An arginine projecting from a helix of the target, an HPt domain-containing protein from Planctomycetia, was met by both the framework and the CDR3 loop of a 114-residue nanobody. All structures and binding outcomes described here were computed, and none was measured in an assay.

Target sequence: MAFDNRQLYRVAHRLREASGYLELGMSQQTLDCLEGLGELGPFEGEVNLLLGEAYGAQERFEEAAASLKTAARALPPPHRRPAFLALSMLYREAGDTHGAIQALARARGAGLPKPK

Starting nanobody: QVQLQESGGGLVQAGGSLRLSCAASGSIYGILAMGWYRQAPGKQREFVAISYGGSTNYAGSVKGRFTISRDNAKNTVYLQMNSLEPEDTAVYYCNVVTRPPDYWGQGTQVTVSA

Here is the predicted structure of the unmutated complex.
Amino acid sequence: MAFDNRQLYRVAHRLREASGYLELGMSQQTLDCLEGLGELGPFEGEVNLLLGEAYGAQERFEEAAASLKTAARALPPPHRRPAFLALSMLYREAGDTHGAIQALARARGAGLPKPK
Amino acid sequence: QVQLQESGGGLVQAGGSLRLSCAASGSIYGILAMGWYRQAPGKQREFVAISYGGSTNYAGSVKGRFTISRDNAKNTVYLQMNSLEPEDTAVYYCNVVTRPPDYWGQGTQVTVSA
């Protein structure tokens, strides 16, 4: 499906719904909201952040990691720390100590404001 | 939106101690981590400590001297700074990580005199 204004509003609406479900701890409903959207356009980073968190809540570690890596690539630099931190926490829970250390280091340095 | 209230900074002699506090309020659901960064004059902001997922991590230069702790009931993070050195002089910033953006406090000055 091509990305146009109709798709833009559709993805934005689904993203708002998914965010609400995630805040309520409803990971499956979060996933259902975000499945089958097609082209994500400017929302690729944010959608994948929510997918990664929802997959993580279900202990689907490989799917969560893939989504969070996509989020870290797609998000603007100031907004990447949440993705790297979630990835670090995910790797630690999965027993991947090296991955957790590397992701934490990236989270620590991500998006730091410049001196005023 | 999350609002941050920092406190506890000030002037202290080398070897002294300070305790920084940062209370988060507002839309506090989904907080992934709370932590501290610092920025000395003319330098880039640098990581100090983070509390996340029941664990902590510290910059090497402060490990053993600084302790981060968190009161989840108050959504407040603390930084206990012991054995302070003049090199610890900086503006200390609270950082709260959520989805999508993280939040920064306004900063609190810590000055350690020789």
């Amino acid at each position: 499906m091509a990305f146009d204004n109709r798709q833009l509003y559709r993805v934005a609406h689904r993203l708002r719904e998914a965010s609400g479900y995630l805040e309520l701890g409803m990971s499956q409903q979060t996933l259902d909201c975000l499945e089958g959207l097609g082209e994500l356009g400017p929302f690729e980073g944010e959608v994948n952040l929510l997918l990664g968190e929802a997959y993580g809540a279900q202990e689907r570690f490989e799917e969560a990691a893939a989504s969070l890596k996509t989020a870290a690539r797609a998000l603007p630099p100031p907004h990447r720390r949440p993705a790297f931190l979630a990835l670090s926490m995910l790797y630690r829970e999965a027993g991947d100590t090296h991955g957790a250390i590397q992701a934490l280091a990236r989270a620590r340095g991500a998006g730091l404001p410049k001196p005023k | 939106q999350v609002q941050l209230q920092e406190s506890g900074g000030g002037l202290v002699q080398a070897g002294g101690s300070l305790r920084l506090s940062c209370a988060a309020s507002g839309s506090i659901y989904g907080i992934l981590a709370m932590g501290w960064y610092r920025q000395a004059p003319g330098k880039q902001r640098e990581f100090v400590a983070i509390s996340y997922g029941g664990s902590t991590n510290y910059a090497g230069s402060v490990k053993g001297r600084f302790t981060i702790s968190r009161d989840n009931a108050k959504n407040t993070v603390y930084l206990q700074m012991n054995s302070l050195e003049p090199e610890d002089t900086a503006v200390y910033y609270c950082n709260v990580v959520t989805r999508p953006p993280d939040y920064w406090g306004q900063g609190t000055q810590v000055t350690v005199s020789a």

Residues were numbered sequentially along each chain, not by an antibody scheme. That arginine, Arg81, formed a hydrogen bond with binder Tyr37 and a salt bridge with binder Asp102. Beside it, target Pro82, Leu85, Met89 and Leu104 offered nonpolar surface to the CDR loops, while target Glu53, Arg92 and Arg108 supplied further polar contacts. All mutations were in the binder, and each variant was compared with the template, the best design up to that point.

With Asn57 to Asp and Pro101 to Gly swapped in, the nanobody ended up with about the same predicted binding. In CDR2, Asp57 still lay against target Leu104 and turned a hydrogen bond with target Arg108 into a salt bridge. Position 101, in CDR3, made no lasting contact as either residue. The charge pairing and a few new contacts elsewhere brought no net gain, so the template stayed.

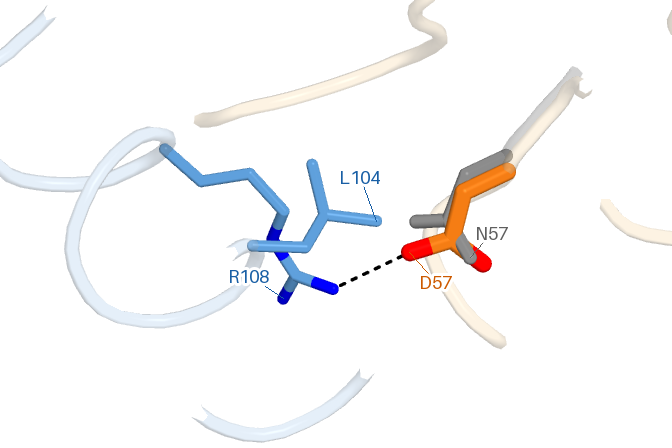
Asn57 to Asp beside target Leu104 and Arg108, with the old side chain gray, the new one orange and target residues blue. The close-ups each come from a single predicted structure, whose polar contacts are dashed; the description keeps to bonds found in a majority of the models.

Tyr52 to Phe, Ser55 to Lys and Pro100 to Gln rendered the binder far less sticky in the prediction, with no reliable placement on the target. In CDR2, Tyr52 had rested on target Leu85, Met89, Arg92 and Leu104, and Ser55 had hydrogen-bonded to Arg92. Pro100 in CDR3 had grazed target His79 and Pro82. A lysine near Arg92 may have been repelled, but the three mutations could not be separated.

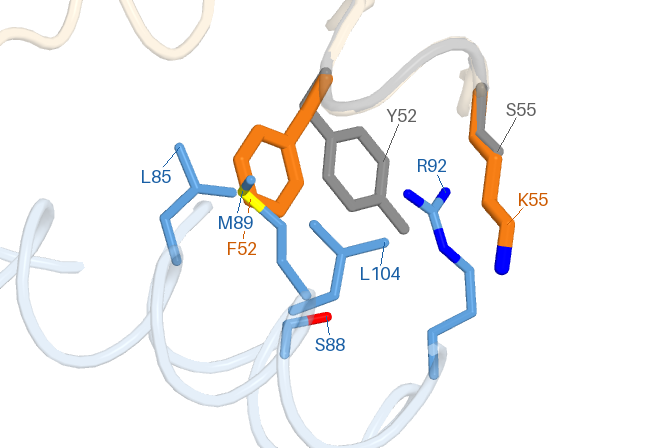
Tyr52 to Phe and Ser55 to Lys, overlaid on the template's pose near target Leu85, Ser88, Met89, Arg92 and Leu104.

Once Gly53 to Gln and Ala59 to Glu were made in CDR2, the nanobody was predicted to bind far more loosely, and its position became uncertain. The Gly53 backbone had hydrogen-bonded to target Arg92, and Ala59 had only brushed target Arg108. Glycine permits backbone angles that other residues resist, so glutamine may have disturbed the turn, although Glu59 could also have contributed.

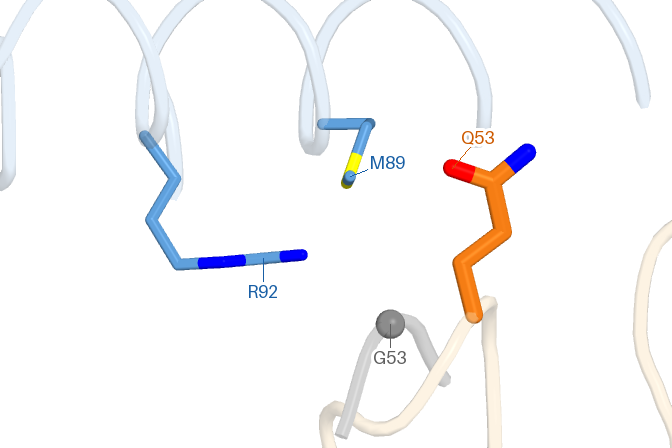
Gly53 to Gln near target Met89 and Arg92.

Swapping in Ala33 to Ile, Thr98 to Tyr and Arg99 to Tyr left a much weaker predicted binder with no dependable pose. Ala33 in CDR1 had sat against target Leu85, and Thr98 in CDR3 had skimmed target Pro82. Arg99 had contacted target Leu22 and formed a salt bridge with target Glu53, which tyrosine cannot do. Lost charge and added bulk were both plausible causes.

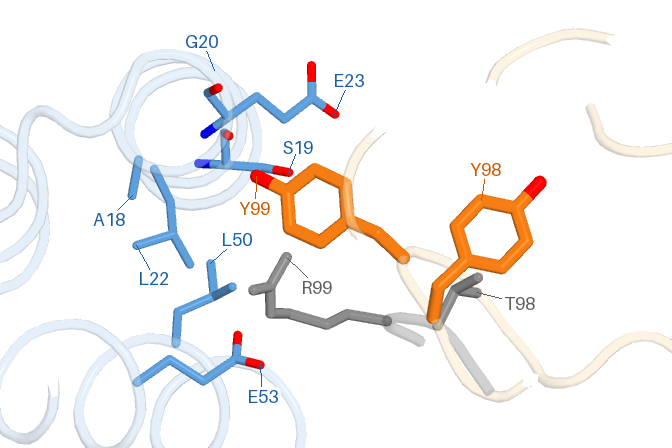
Arg99 to Tyr and Thr98 to Tyr, overlaid on the template's pose near target Ser19, Leu22, Glu23, Leu50 and Glu53.

Gly53 to Ser alone made the binder less sticky by prediction. No trustworthy pose showed whether the backbone hydrogen bond to target Arg92 survived. That so small a side chain carried a cost suggested that this turn preferred glycine.

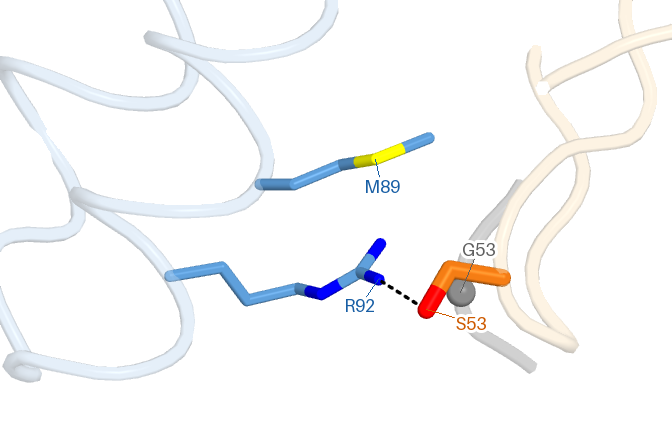
Gly53 to Ser near target Met89 and Arg92.

With Ile28 to Arg in place, the nanobody was predicted to bind more tightly, and this variant became the template. Ile28 in CDR1 had made no persistent contact, whereas Arg28 just reached target Glu23. A positive charge near that carboxylate may have helped, though so faint a contact explained little.

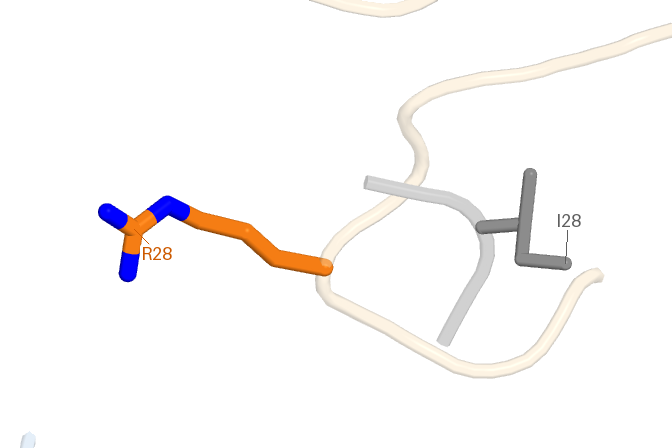
Ile28 to Arg, with the earlier binder overlaid on the variant's pose and no target residue near enough to draw.

Exchanging Arg28 to Thr, Tyr52 to Gly and Arg99 to His gave a far weaker predicted binder that could not be placed with confidence. Arg28 had lain near target Glu23. In this template, Tyr52 had covered target Leu85, Met89 and Leu104 and hydrogen-bonded to Ser88 and Arg92, while Arg99 had touched target Leu49 and Leu50 and paired with Glu53. Removing an aromatic ring and two positive charges together left no single mutation to blame.

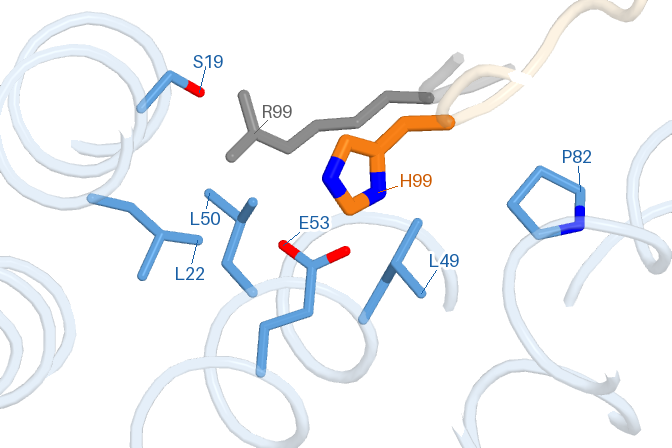
Arg99 to His, overlaid on the template's pose near target Leu22, Leu49, Leu50 and Glu53.

Tyr29 to Phe, Pro101 to Ile and Asp102 to Gly sharply reduced predicted stickiness and left the pose unresolved. Tyr29 in CDR1 had only grazed target Ser19 and Glu23, as Pro101 had target His79. Asp102, however, had formed the salt bridge with target Arg81, making its loss the likeliest cause, though not an isolated one.

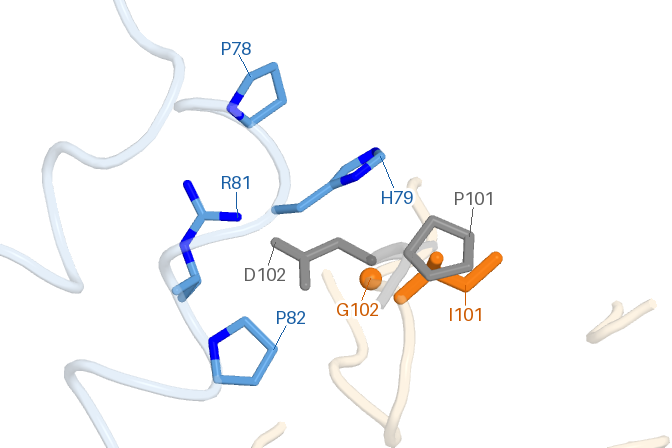
Asp102 to Gly and Pro101 to Ile, overlaid on the template's pose near target Pro78, His79, Arg81 and Pro82.

Once Asn57 to Asp was introduced by itself, the nanobody bound more loosely in the model. Aspartate again kept the contact with target Leu104 and formed a salt bridge with target Arg108. The contacts did not explain the decline, although stripping water from a carboxylate can cost more than an ion pair returns.

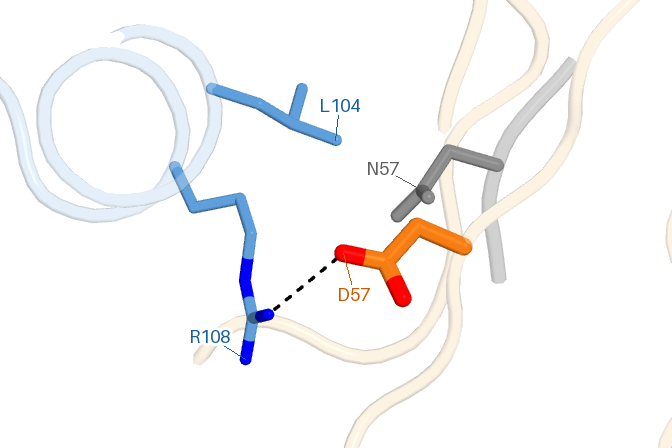
Asn57 to Asp beside target Leu104 and Arg108.

With Gly53 to Ser and Asn57 to Asp swapped in together, the nanobody ended up a weaker predicted binder. Gly53 had hardly touched target Met89, whereas Ser53 lay against it and hydrogen-bonded to target Arg92 through both backbone and side chain. Asp57 paired with target Arg108, and framework Gln44 lost contact with target Pro113. Serine could evidently fit, but its extra contacts did not offset a mutation already unfavorable alone.

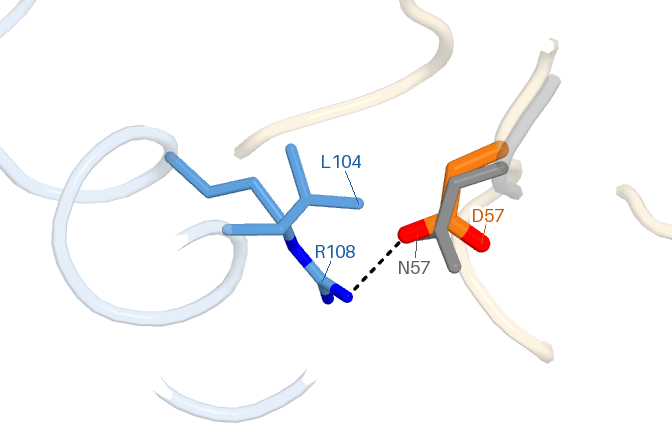
Asn57 to Asp in this double variant, with target Leu104 and Arg108.

Asn57 to Asp with Val97 to Ile rendered the binder far less sticky by computation. Asp57 again paired with target Arg108, and Ile97 in CDR3 touched target Arg81, Pro82 and Leu85, just as valine had. Framework contacts shifted around target Pro113 and Pro115, and binder Asn95 gained a hydrogen bond to Arg81. Binder Ile50 lost Leu85, and binder Arg99 lost target Leu50. The extra carbon may have been hard to accommodate in this version of the loop.

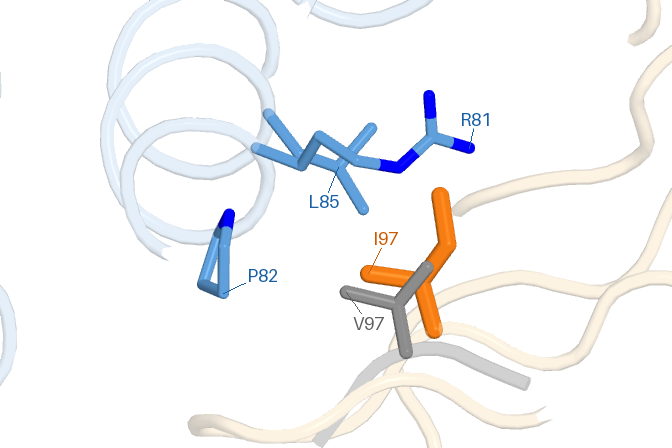
Val97 to Ile against target Arg81, Pro82 and Leu85.

After Tyr29 to Phe and Asp102 to Leu, the nanobody was expected to bind much more loosely and had no credible pose. Tyr29 had been marginal to target Ser19 and Glu23, while leucine offered target Arg81 no countercharge. This second replacement of Asp102 pointed again to the salt bridge, although Phe29 had accompanied both.

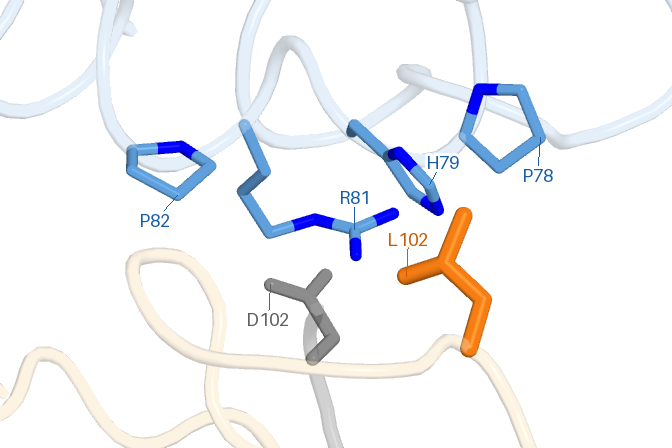
Asp102 to Leu, overlaid on the template's pose near target Pro78, His79, Arg81 and Pro82.

Swapping in Pro100 to Ala alone produced a far weaker predicted binder. In this template the proline ring had nestled against target Leu49, Leu75, His79 and Pro82, whereas alanine held no stable contact. Binder Ile50 also left target Leu85, and a new hydrogen bond from binder Asn95 to target Arg81 did not compensate. Proline probably supplied both nonpolar surface and loop shape.

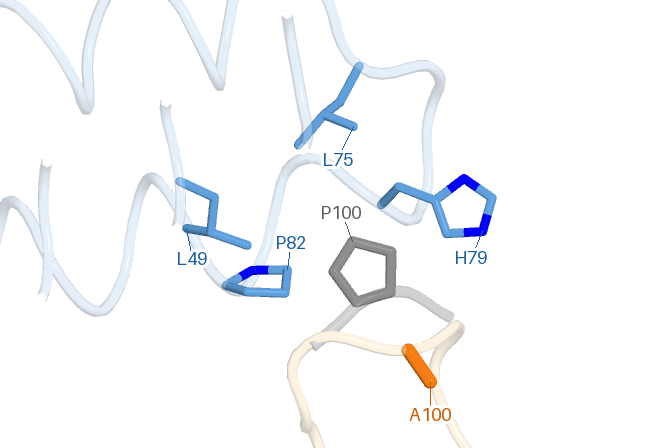
Pro100 to Ala near target Leu49, Leu75, His79 and Pro82.

Asn57 to Asp, Val97 to Ile and Pro101 to Gly together rendered the binder far stickier in the prediction, and all three entered the template. Asp57 paired with target Arg108, Ile97 lay on target Arg81, Pro82 and Leu85, and Gly101 gave up a faint contact with target His79. The binder's Gly30 backbone gained a hydrogen bond to target Glu23, and framework Trp104 met target Leu112. Binder Asn95 again bonded to Arg81, and the Ile50 contact with Leu85 was among those lost.

Only Gly101 distinguished this variant from the much poorer Asp57 and Ile97 pair, so it was decisive in that setting. Because it had brought no net gain alongside Asp57 in the starting design, its flexibility may have served to let CDR3 settle around the larger Ile97.

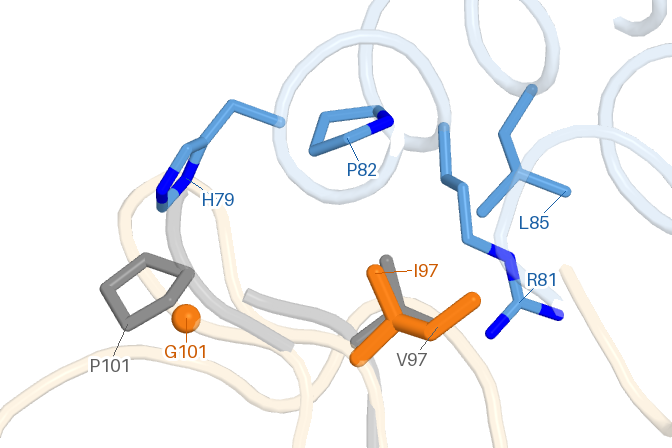
Val97 to Ile and Pro101 to Gly near target His79, Arg81, Pro82 and Leu85.

Once Tyr29 to Phe and Ser55 to Gly were added, the nanobody was predicted to bind more tightly, and both were carried forward. Phe29 leaned on target Glu23 as tyrosine now had, and Gly55 relinquished a slight contact with target Arg92. The backbone of binder Gly54 gained a hydrogen bond to Arg92 while binder Tyr52 lost its own, and framework packing against target Arg108 and Leu112 thinned. A more flexible CDR2 turn may have helped, but neither mutation was tested alone.

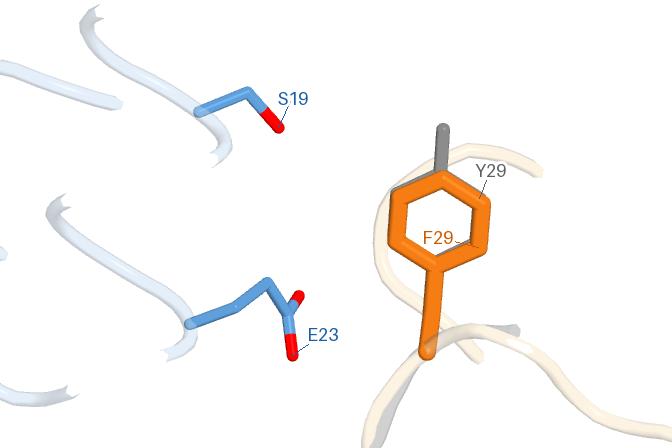
Tyr29 to Phe near target Ser19 and Glu23.

With Phe29 to Tyr, Gly53 to Ser and Asp57 to Asn swapped in, the nanobody ended up a far weaker predicted binder, without a reliable pose. Phe29 had rested on target Glu23, Gly53 had brushed target Met89, and Asp57 had touched target Leu104 and paired with Arg108. Ser53 had been unfavorable before, but the two reversions could also have contributed.

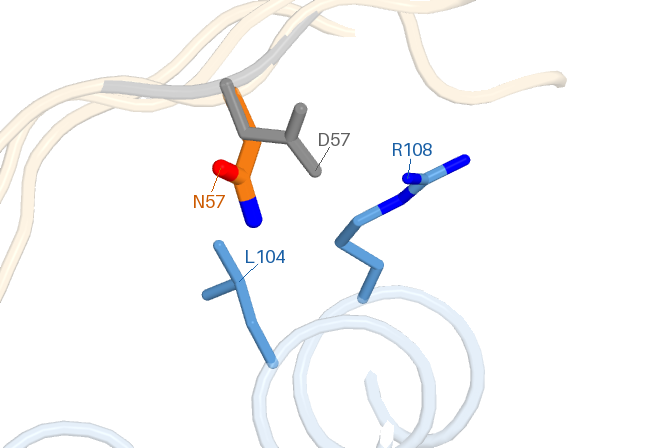
Asp57 to Asn, overlaid on the template's pose near target Leu104 and Arg108.

The best design therefore carried Ile28 to Arg, Tyr29 to Phe, Ser55 to Gly, Asn57 to Asp, Val97 to Ile and Pro101 to Gly. Its interface was modelled with confidence, and its predicted binding far exceeded that of the start.

Final nanobody: QVQLQESGGGLVQAGGSLRLSCAASGSRFGILAMGWYRQAPGKQREFVAISYGGGTDYAGSVKGRFTISRDNAKNTVYLQMNSLEPEDTAVYYCNVITRPGDYWGQGTQVTVSA

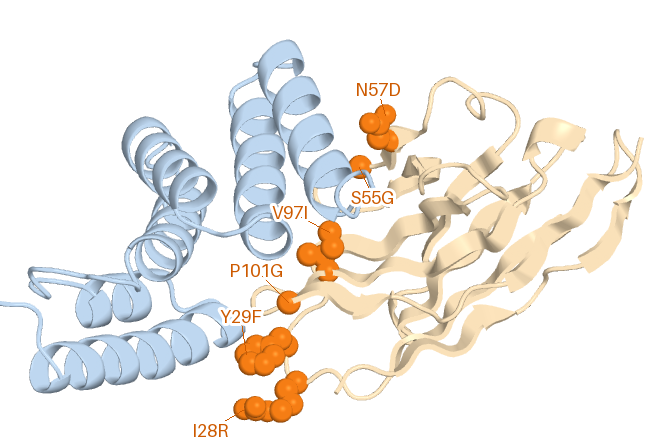
The final complex, with the target pale blue, the binder pale orange and side chains that differ from the start as orange spheres.

Overall, the predictions favored a binder that answered the target's charges around a nonpolar center. Binder Asp102 and Tyr37 met target Arg81, binder Arg99 paired with target Glu23 and Glu53, and Arg28 added a favorable positive residue in CDR1. Binder Tyr52 covered target Leu85, Ser88, Met89 and Leu104, while Leu32 and Ile97 lay on target Pro82 and the framework met target Leu112, Pro113 and Pro115. Glycines suited binder positions 53 to 55, where the backbone engaged target Arg92. Asp57, facing target Arg108, and Ile97 were favored only together and with Gly101.

The predictions argued against replacing binder Gly53 or Pro100 and, on the less direct evidence of combined mutations, against altering Tyr52 or removing the charges at 99 and 102. They also cautioned against judging a mutation by an added salt bridge or hydrogen bond, since its value depended on the rest of the binder.